# Fitting a nanobody to the C2 domain of synaptotagmin-like protein 2

The nanobody in this design run covers a beta strand, part of a short helix and a nearby loop on the C2 domain of mouse synaptotagmin-like protein 2. All the structures and outcomes here are computed, and none comes from an experiment.

The target sequence: NRGEMKLALQYVPEPSPGKKLPTTGEVHIWVKECLDLPLLRGSHLNSFVKCTILPDTSRKSRQKTRAVGKTTNPVFNHTMVYDGFRPEDLMEACVELTVWDHYKLTNQFLGGLRIGFGTGKSYGTEVDWM

The starting nanobody: QVQLQESGGGLVQAGGSLRLSCAASGRTRRINIMGWFRKAPGKEREFVAAINTVLGITYYADSVKGRFAFSRDNAKNTVYLQMNSLKPEDTAVYYCVATNFFALSISSPSNYQYWGQGTQVTVSS

Predicted starting complex, target first:
């Protein structure tokens, strides 16, 4: 049992009234909460979510939530926004979300998922925890 | 903020065809998925078909694959459902649906923010 994550993905095209057609828009990833995260060592969790859009050619795609302590059901209510995406860029892209438990000098991986922009598709594997 | 208006329903004999239309108005720029659900008496709402408007990818319920075809007109604000080889079990109220978000489960009614009023399709023997 690795828990669940509640999230939403949206593509927002750039508005361009009376101007040249927009070439890029934004990807919005709303990370609402996680449910039933594992307690691997019996301690209180201090969890956060990292987000990357793959392939990470820009090297600026990494974003993260703040850590939320003392719960296995953290509520983040955090939206990551990535600009510079054309609709065709999304054909081979996916969102990678990973959940970590933050201890002072170390972070422990709790779980993760990858989602394609078509629906639930992952790179090379089926999505199994949504 | 988005209004959906279906048309094209009616009565048709089994084996026949019907084409449903759905016109979207309002703040339609942000719509990422449009689709169709149907509800027959005594049954739950059932996913029929959808399109990811950003990528152009279409999805169909197994019960309609090969018989129904989803299409979009150049205006981008109207989608169509061509229903061929209709069967009496296709009888239902058909609802146009839309949402601003990519769905993790395309077939779940709760993922859709906007619902049309529905159009009746009746397939007789």

Residues are numbered sequentially along each chain, without an antibody numbering scheme. Each step makes substitutions in the working design, the best nanobody so far, and is compared with it.

## CDR3 and CDR1 along the target strand

What happens on changing leucine 104 to tryptophan, where CDR3 grazes target Ile115? The ranking holds about level, so leucine stays. Tryptophan reaches target Leu7, Leu9 and Ile115, but binder Arg29 loses its hold on target Pro13, perhaps offsetting the gain.

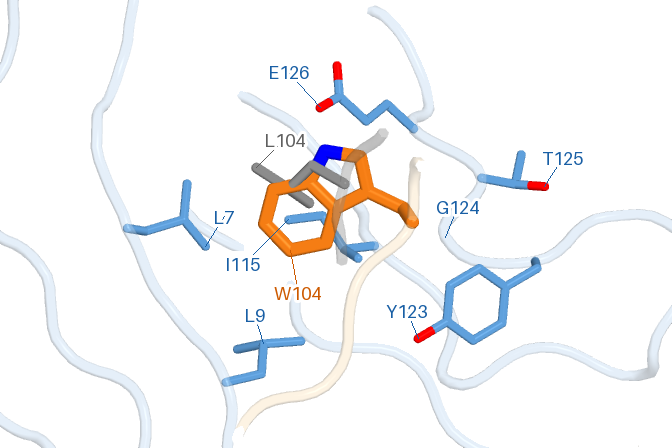
Leucine 104 to tryptophan near target Leu7, Leu9 and Ile115, with the old side chain gray, the new one orange and target residues blue. Dashes in these pictures mark polar contacts in a single prediction; the text follows the consensus of the predictions, so the two can differ.

What about asparagine 32 to aspartate, at a CDR1 residue that rests against target Tyr11 and hydrogen-bonds to its backbone? Computed binding drops sharply, and no reliable pose emerges. Aspartate is similar in size but charged, and probably cannot donate the hydrogen bond this backbone needs.

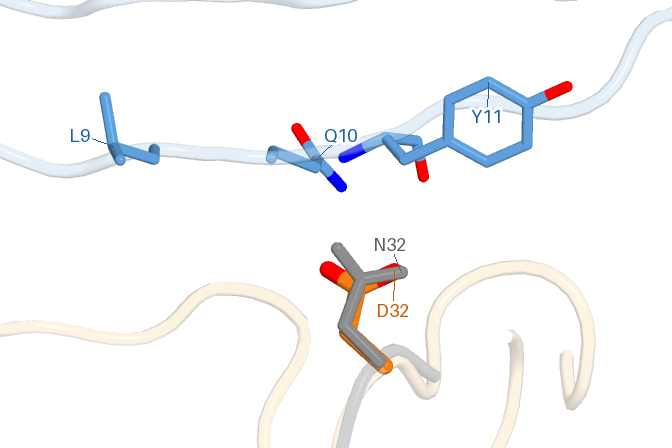
Asparagine 32 to aspartate, overlaid on the earlier pose beside target Leu9, Gln10 and Tyr11.

Binder Arg29 bonds to the backbone of target Pro13 and lies against Pro13 and Pro15. Does changing arginine 29 to histidine matter? The variant ranks about the same and is not kept. Histidine only brushes Pro13, suggesting that arginine's contacts add little here.

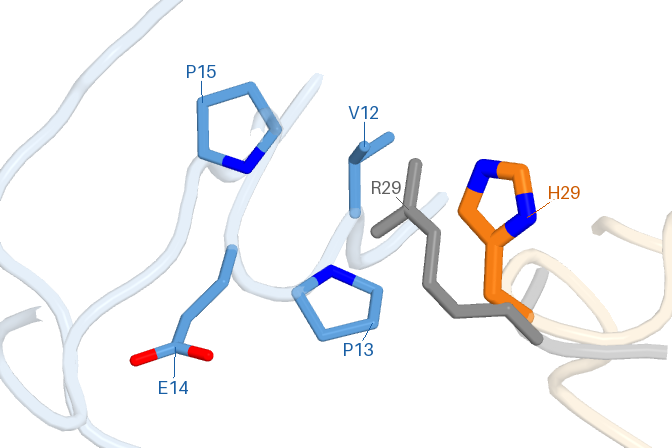
Arginine 29 to histidine near target Pro13 and Pro15.

How do arginine 29 to lysine, asparagine 32 to serine, leucine 55 to phenylalanine and phenylalanine 101 to tyrosine fare together? Beyond the CDR1 contacts already described, Leu55 touches target Met91 and Gly118, and Phe101 touches target Ala8 and Gln10. The combination ranks far worse and cannot be placed with confidence. Losing Asn32 is a plausible cause, though this step does not isolate it.

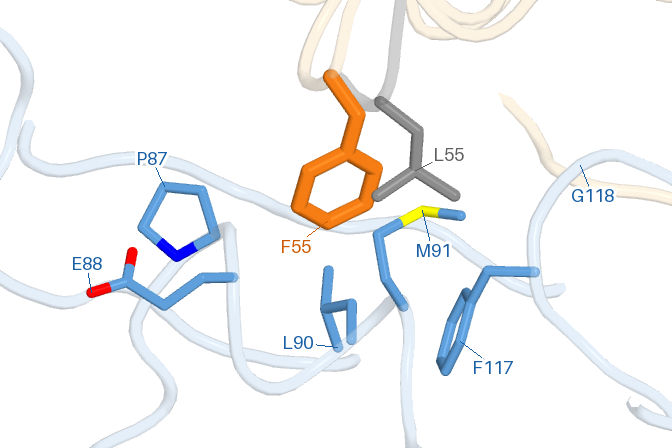
Leucine 55 to phenylalanine near target Pro87, Met91 and Gly118.

What comes of changing arginine 30 to tyrosine, where the binder leans on target Val12? Computed binding goes up, and Tyr30 enters the working design. It keeps the Val12 contact, while its backbone gains a hydrogen bond to target Gln10. An uncharged ring may sit more comfortably against valine and help the loop settle.

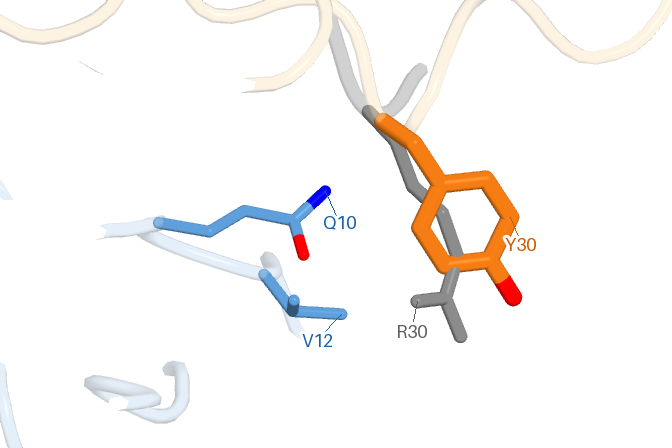
Arginine 30 to tyrosine beside target Gln10 and Val12.

And asparagine 32 to arginine, at the bond to target Tyr11's backbone? This ranks far worse, with no dependable pose. Arginine can donate hydrogen bonds, but is probably too long or too charged for this spot.

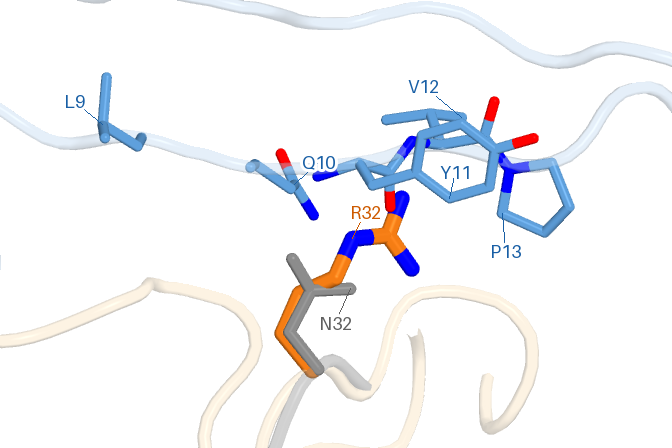
Asparagine 32 to arginine, overlaid on the earlier pose along target Leu9 to Pro13.

## The flanks of the site and the target helix

What follows from tyrosine 30 to glutamate, isoleucine 57 to leucine, alanine 103 to glutamine and leucine 104 to valine? Tyr30 meets target Gln10 and Val12, Ile57 skims target Gly118, and target Tyr123 now touches Leu104 and, faintly, Ala103. Computed binding goes down. Glu30 keeps the backbone bond but loses Val12, Leu57 and Val104 make only glancing contacts, and Gln103 makes no steady one. Reduced nonpolar packing may be responsible.

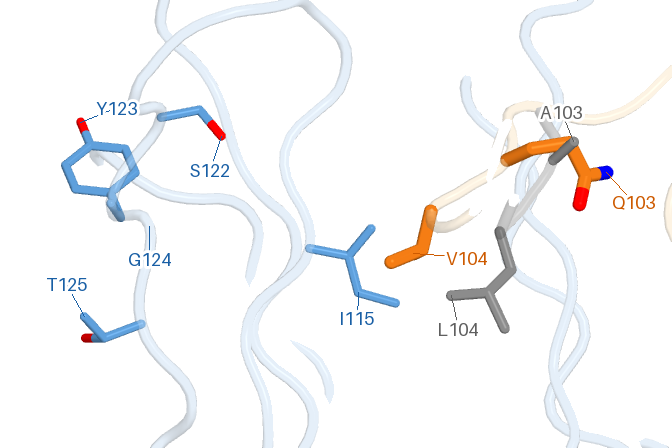
Leucine 104 to valine and alanine 103 to glutamine near target Ile115 and Tyr123.

How does arginine 29 to tyrosine fare, given arginine's bond to target Pro13 and contact with Pro15? It ranks worse. Tyrosine keeps the bond and shifts its packing to Pro13. Histidine gave up Pro15 without a penalty, so the contacts do not readily explain this result.

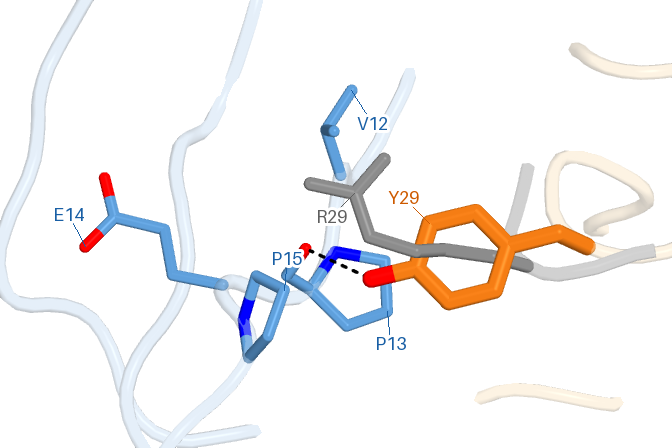
Arginine 29 to tyrosine alongside target Val12 to Pro15.

What if a step combines arginine 29 to phenylalanine, tyrosine 30 to leucine, asparagine 32 to glutamine and asparagine 100 to glycine? The old residues all hydrogen-bond to the target strand, Asn100 through its own backbone to Gln10. Computed binding falls steeply, leaving no trustworthy pose. Disturbing several strand contacts while adding a flexible glycine may be too much at once.

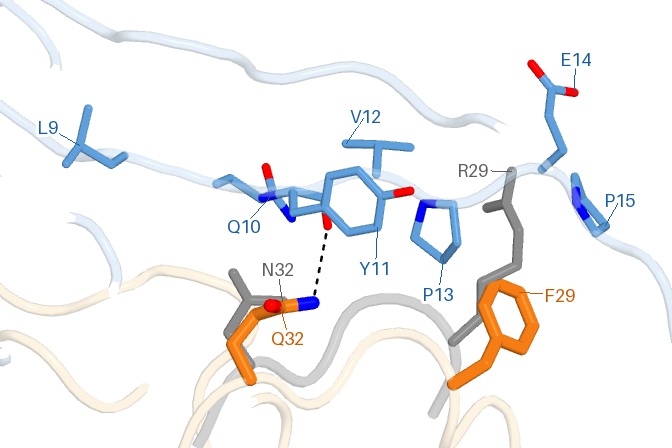
Asparagine 32 to glutamine and arginine 29 to phenylalanine along target Leu9 to Pro15.

In CDR2, Leu55 now nestles against target Met91 and Phe117. What does leucine 55 to tyrosine do? The design ranks worse, although tyrosine touches target Leu90 and Met91 and bonds to the backbone of Phe117. The contacts give no clear reason, but this greasy patch may prefer a smaller, wholly nonpolar side chain.

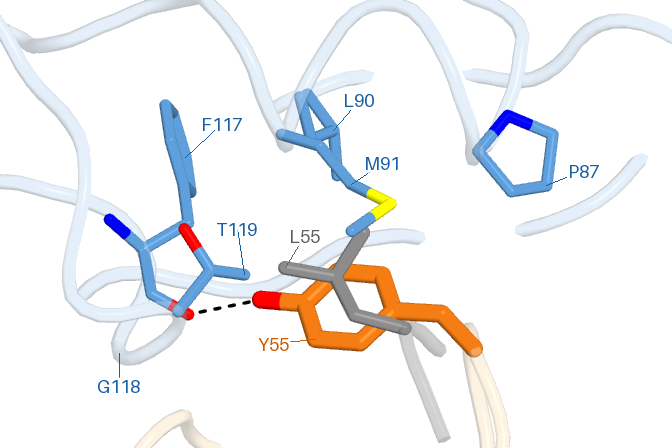
Leucine 55 to tyrosine near target Leu90, Met91 and Phe117.

Does isoleucine 33 to phenylalanine register, at a position with no lasting target contact? Computed binding is essentially unchanged, and isoleucine stays. Phenylalanine finds no steady partner on the target either, which likely explains the tie.

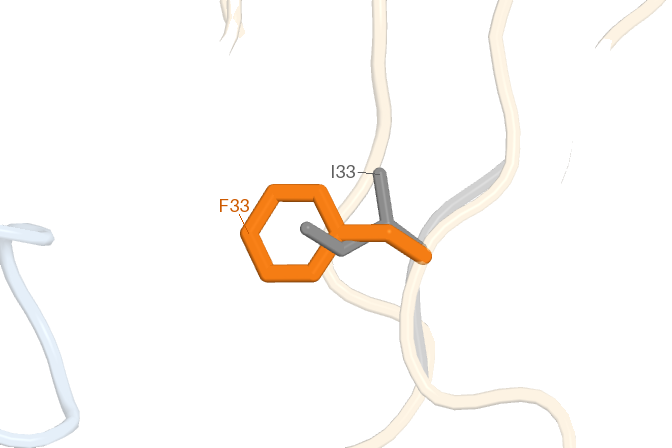
Isoleucine 33 to phenylalanine, with no target residue close enough to draw.

## The middle of the target strand

What is the effect of asparagine 32 to glutamine alone, lengthening the amide that bonds to target Tyr11? It ranks worse. Glutamine preserves that bond and lies against target Gln10 and Tyr11, but binder Tyr30 loses its backbone bond to Gln10. The extra methylene may nudge CDR1 out of place.

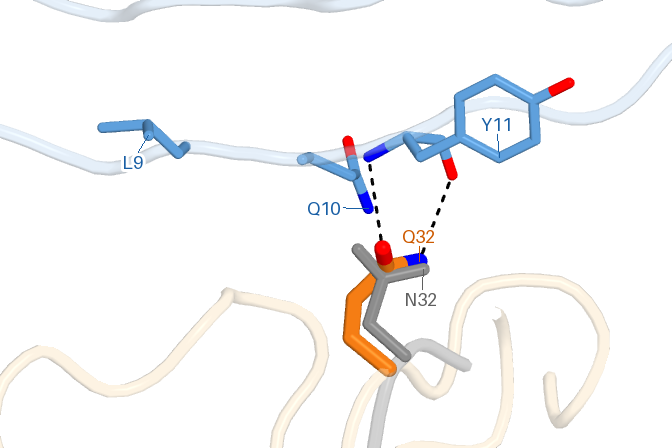
Asparagine 32 to glutamine beside target Leu9, Gln10 and Tyr11.

What about asparagine 32 to lysine, asparagine 100 to arginine, phenylalanine 102 to asparagine and leucine 104 to histidine? Both asparagines bond to the target strand, and Leu104 touches target Tyr123. Phe102 pairs backbone to backbone with target Leu9 and sits among Leu9, Gln10, Tyr11, Phe117 and Tyr123. The variant ranks far worse, and its placement is uncertain. Losing Asn32 or the Phe102 ring could each be costly, but their effects cannot be separated.

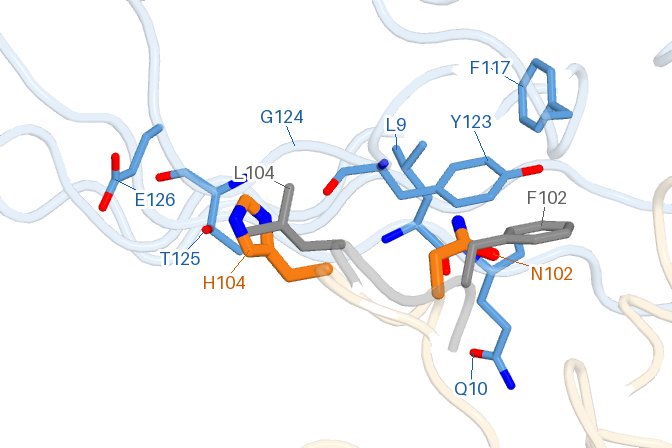
Phenylalanine 102 to asparagine and leucine 104 to histidine, overlaid on the earlier pose near target Leu9, Phe117 and Tyr123.

Binder Phe101 covers target Ala8, Leu9 and Gln10. How does phenylalanine 101 to tryptophan compare? Computed binding goes down. Tryptophan touches the same residues, so the cause is unclear, though its larger ring may fit less comfortably.

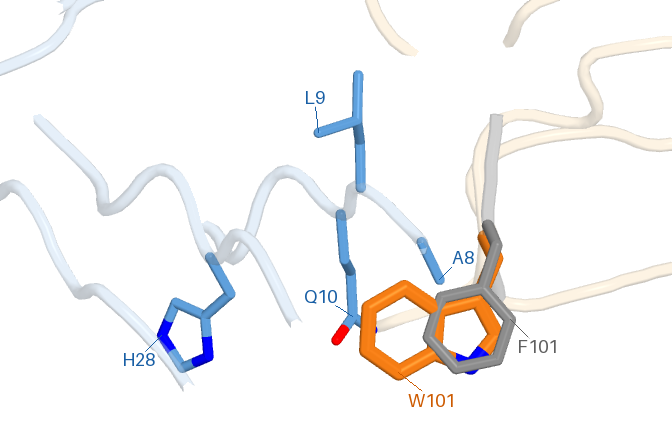
Phenylalanine 101 to tryptophan near target Ala8, Leu9, Gln10 and His28.

And phenylalanine 101 to glutamate, over that same stretch? This too ranks worse. Glutamate retains only target Ala8, and binder Tyr30 loses its bond to target Gln10. A flexible, charged side chain probably covers the strand less well than a phenyl ring.

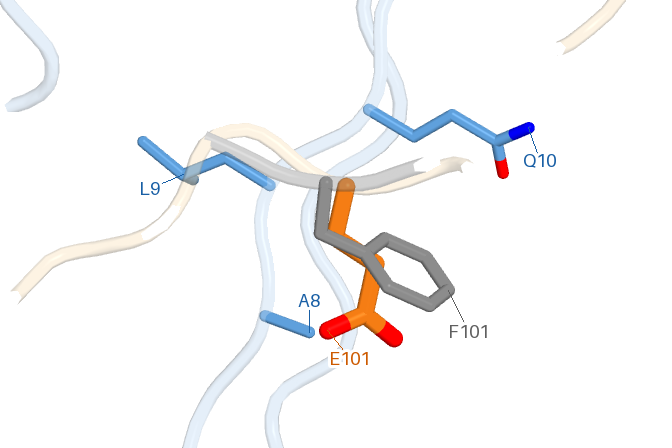
Phenylalanine 101 to glutamate beside target Ala8, Leu9 and Gln10.

## CDR1 and the outer side of CDR3

Where do tyrosine 30 to isoleucine, asparagine 32 to glutamine, threonine 58 to isoleucine and leucine 104 to alanine lead? Tyr30 and Asn32 hold target Gln10 to Val12, Leu104 meets target Tyr123, and Thr58 has no stable contact. Computed binding declines. Gln32 still bonds to target Tyr11, but Ile30 and Ala104 only skim the surface and Ile58 remains unengaged. Glutamine was unfavorable alone, and thinner packing may contribute.

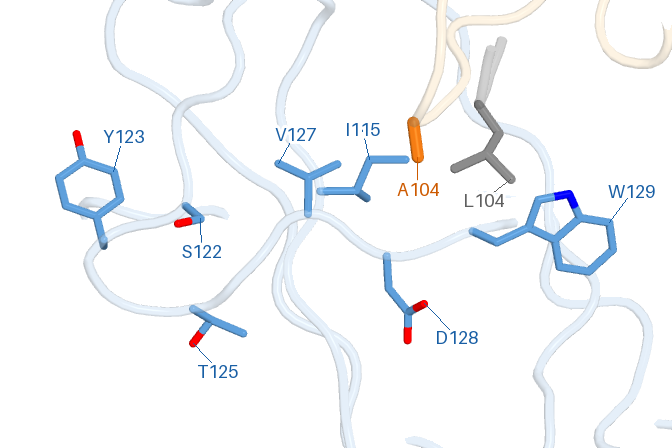
Leucine 104 to alanine near target Ile115, Tyr123, Asp128 and Trp129.

What results from arginine 29 to tyrosine, tyrosine 30 to leucine, isoleucine 33 to phenylalanine and alanine 103 to leucine? Arg29 engages target Pro13 and Pro15, Tyr30 engages target Gln10 and Val12, Ile33 has no steady partner, and Ala103 grazes target Tyr123. The combination ranks better and becomes the working design.

Leu30 preserves tyrosine's contacts, Tyr29 only brushes Pro13, and neither Phe33 nor Leu103 holds the target. The unchanged Leu104, however, gains packing against target Gly120 and Lys121, so the loops may have shifted. Tyr29 alone ranked worse and Phe33 alone was neutral, and no single substitution can take the credit.

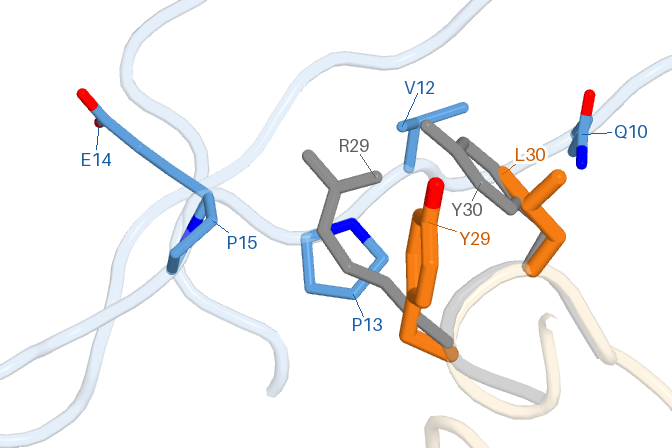
Tyrosine 30 to leucine and arginine 29 to tyrosine near target Gln10, Val12 and Pro13.

## The whole interface

That design, carrying Tyr29, Leu30, Phe33 and Leu103, is the best overall. It ranks far better than the start, with moderate confidence in its predicted interface.

Its sequence: QVQLQESGGGLVQAGGSLRLSCAASGRTYLINFMGWFRKAPGKEREFVAAINTVLGITYYADSVKGRFAFSRDNAKNTVYLQMNSLKPEDTAVYYCVATNFFLLSISSPSNYQYWGQGTQVTVSS

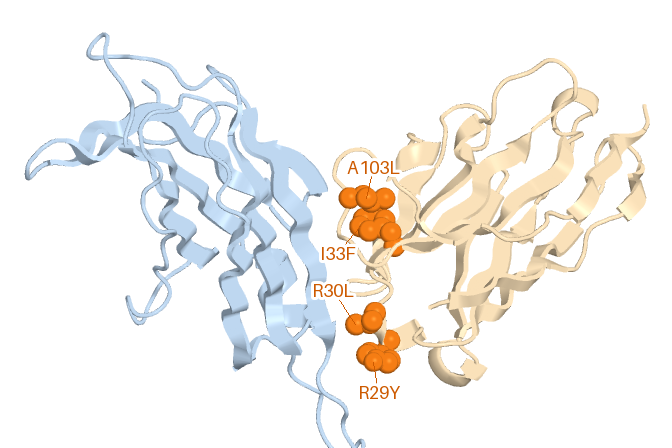
The final complex, with the target pale blue, the binder pale orange and side chains that differ from the start as orange spheres.

The predictions favor a binder that hydrogen-bonds along target Leu9 to Tyr11, using the backbones of its positions 30, 100 and 102 and the short, neutral amide of Asn32. Nonpolar packing surrounds those bonds. Tyrosine or leucine at binder position 30 covers target Val12, Phe101 covers target Ala8, and Phe102, never varied alone, meets target Leu9 and Phe117. Binder Val54, Leu55 and Ile57 lie against the target helix at Pro87 and Met91, while Leu104 reaches target Ile115, Gly120 and Lys121.

Binder position 33 tolerates a ring, and the effect of position 29 seems to depend on its neighbors. The predictions argue against replacing Asn32, especially with a charged residue, against tryptophan or glutamate at 101, and against tyrosine at 55, even though it adds a hydrogen bond.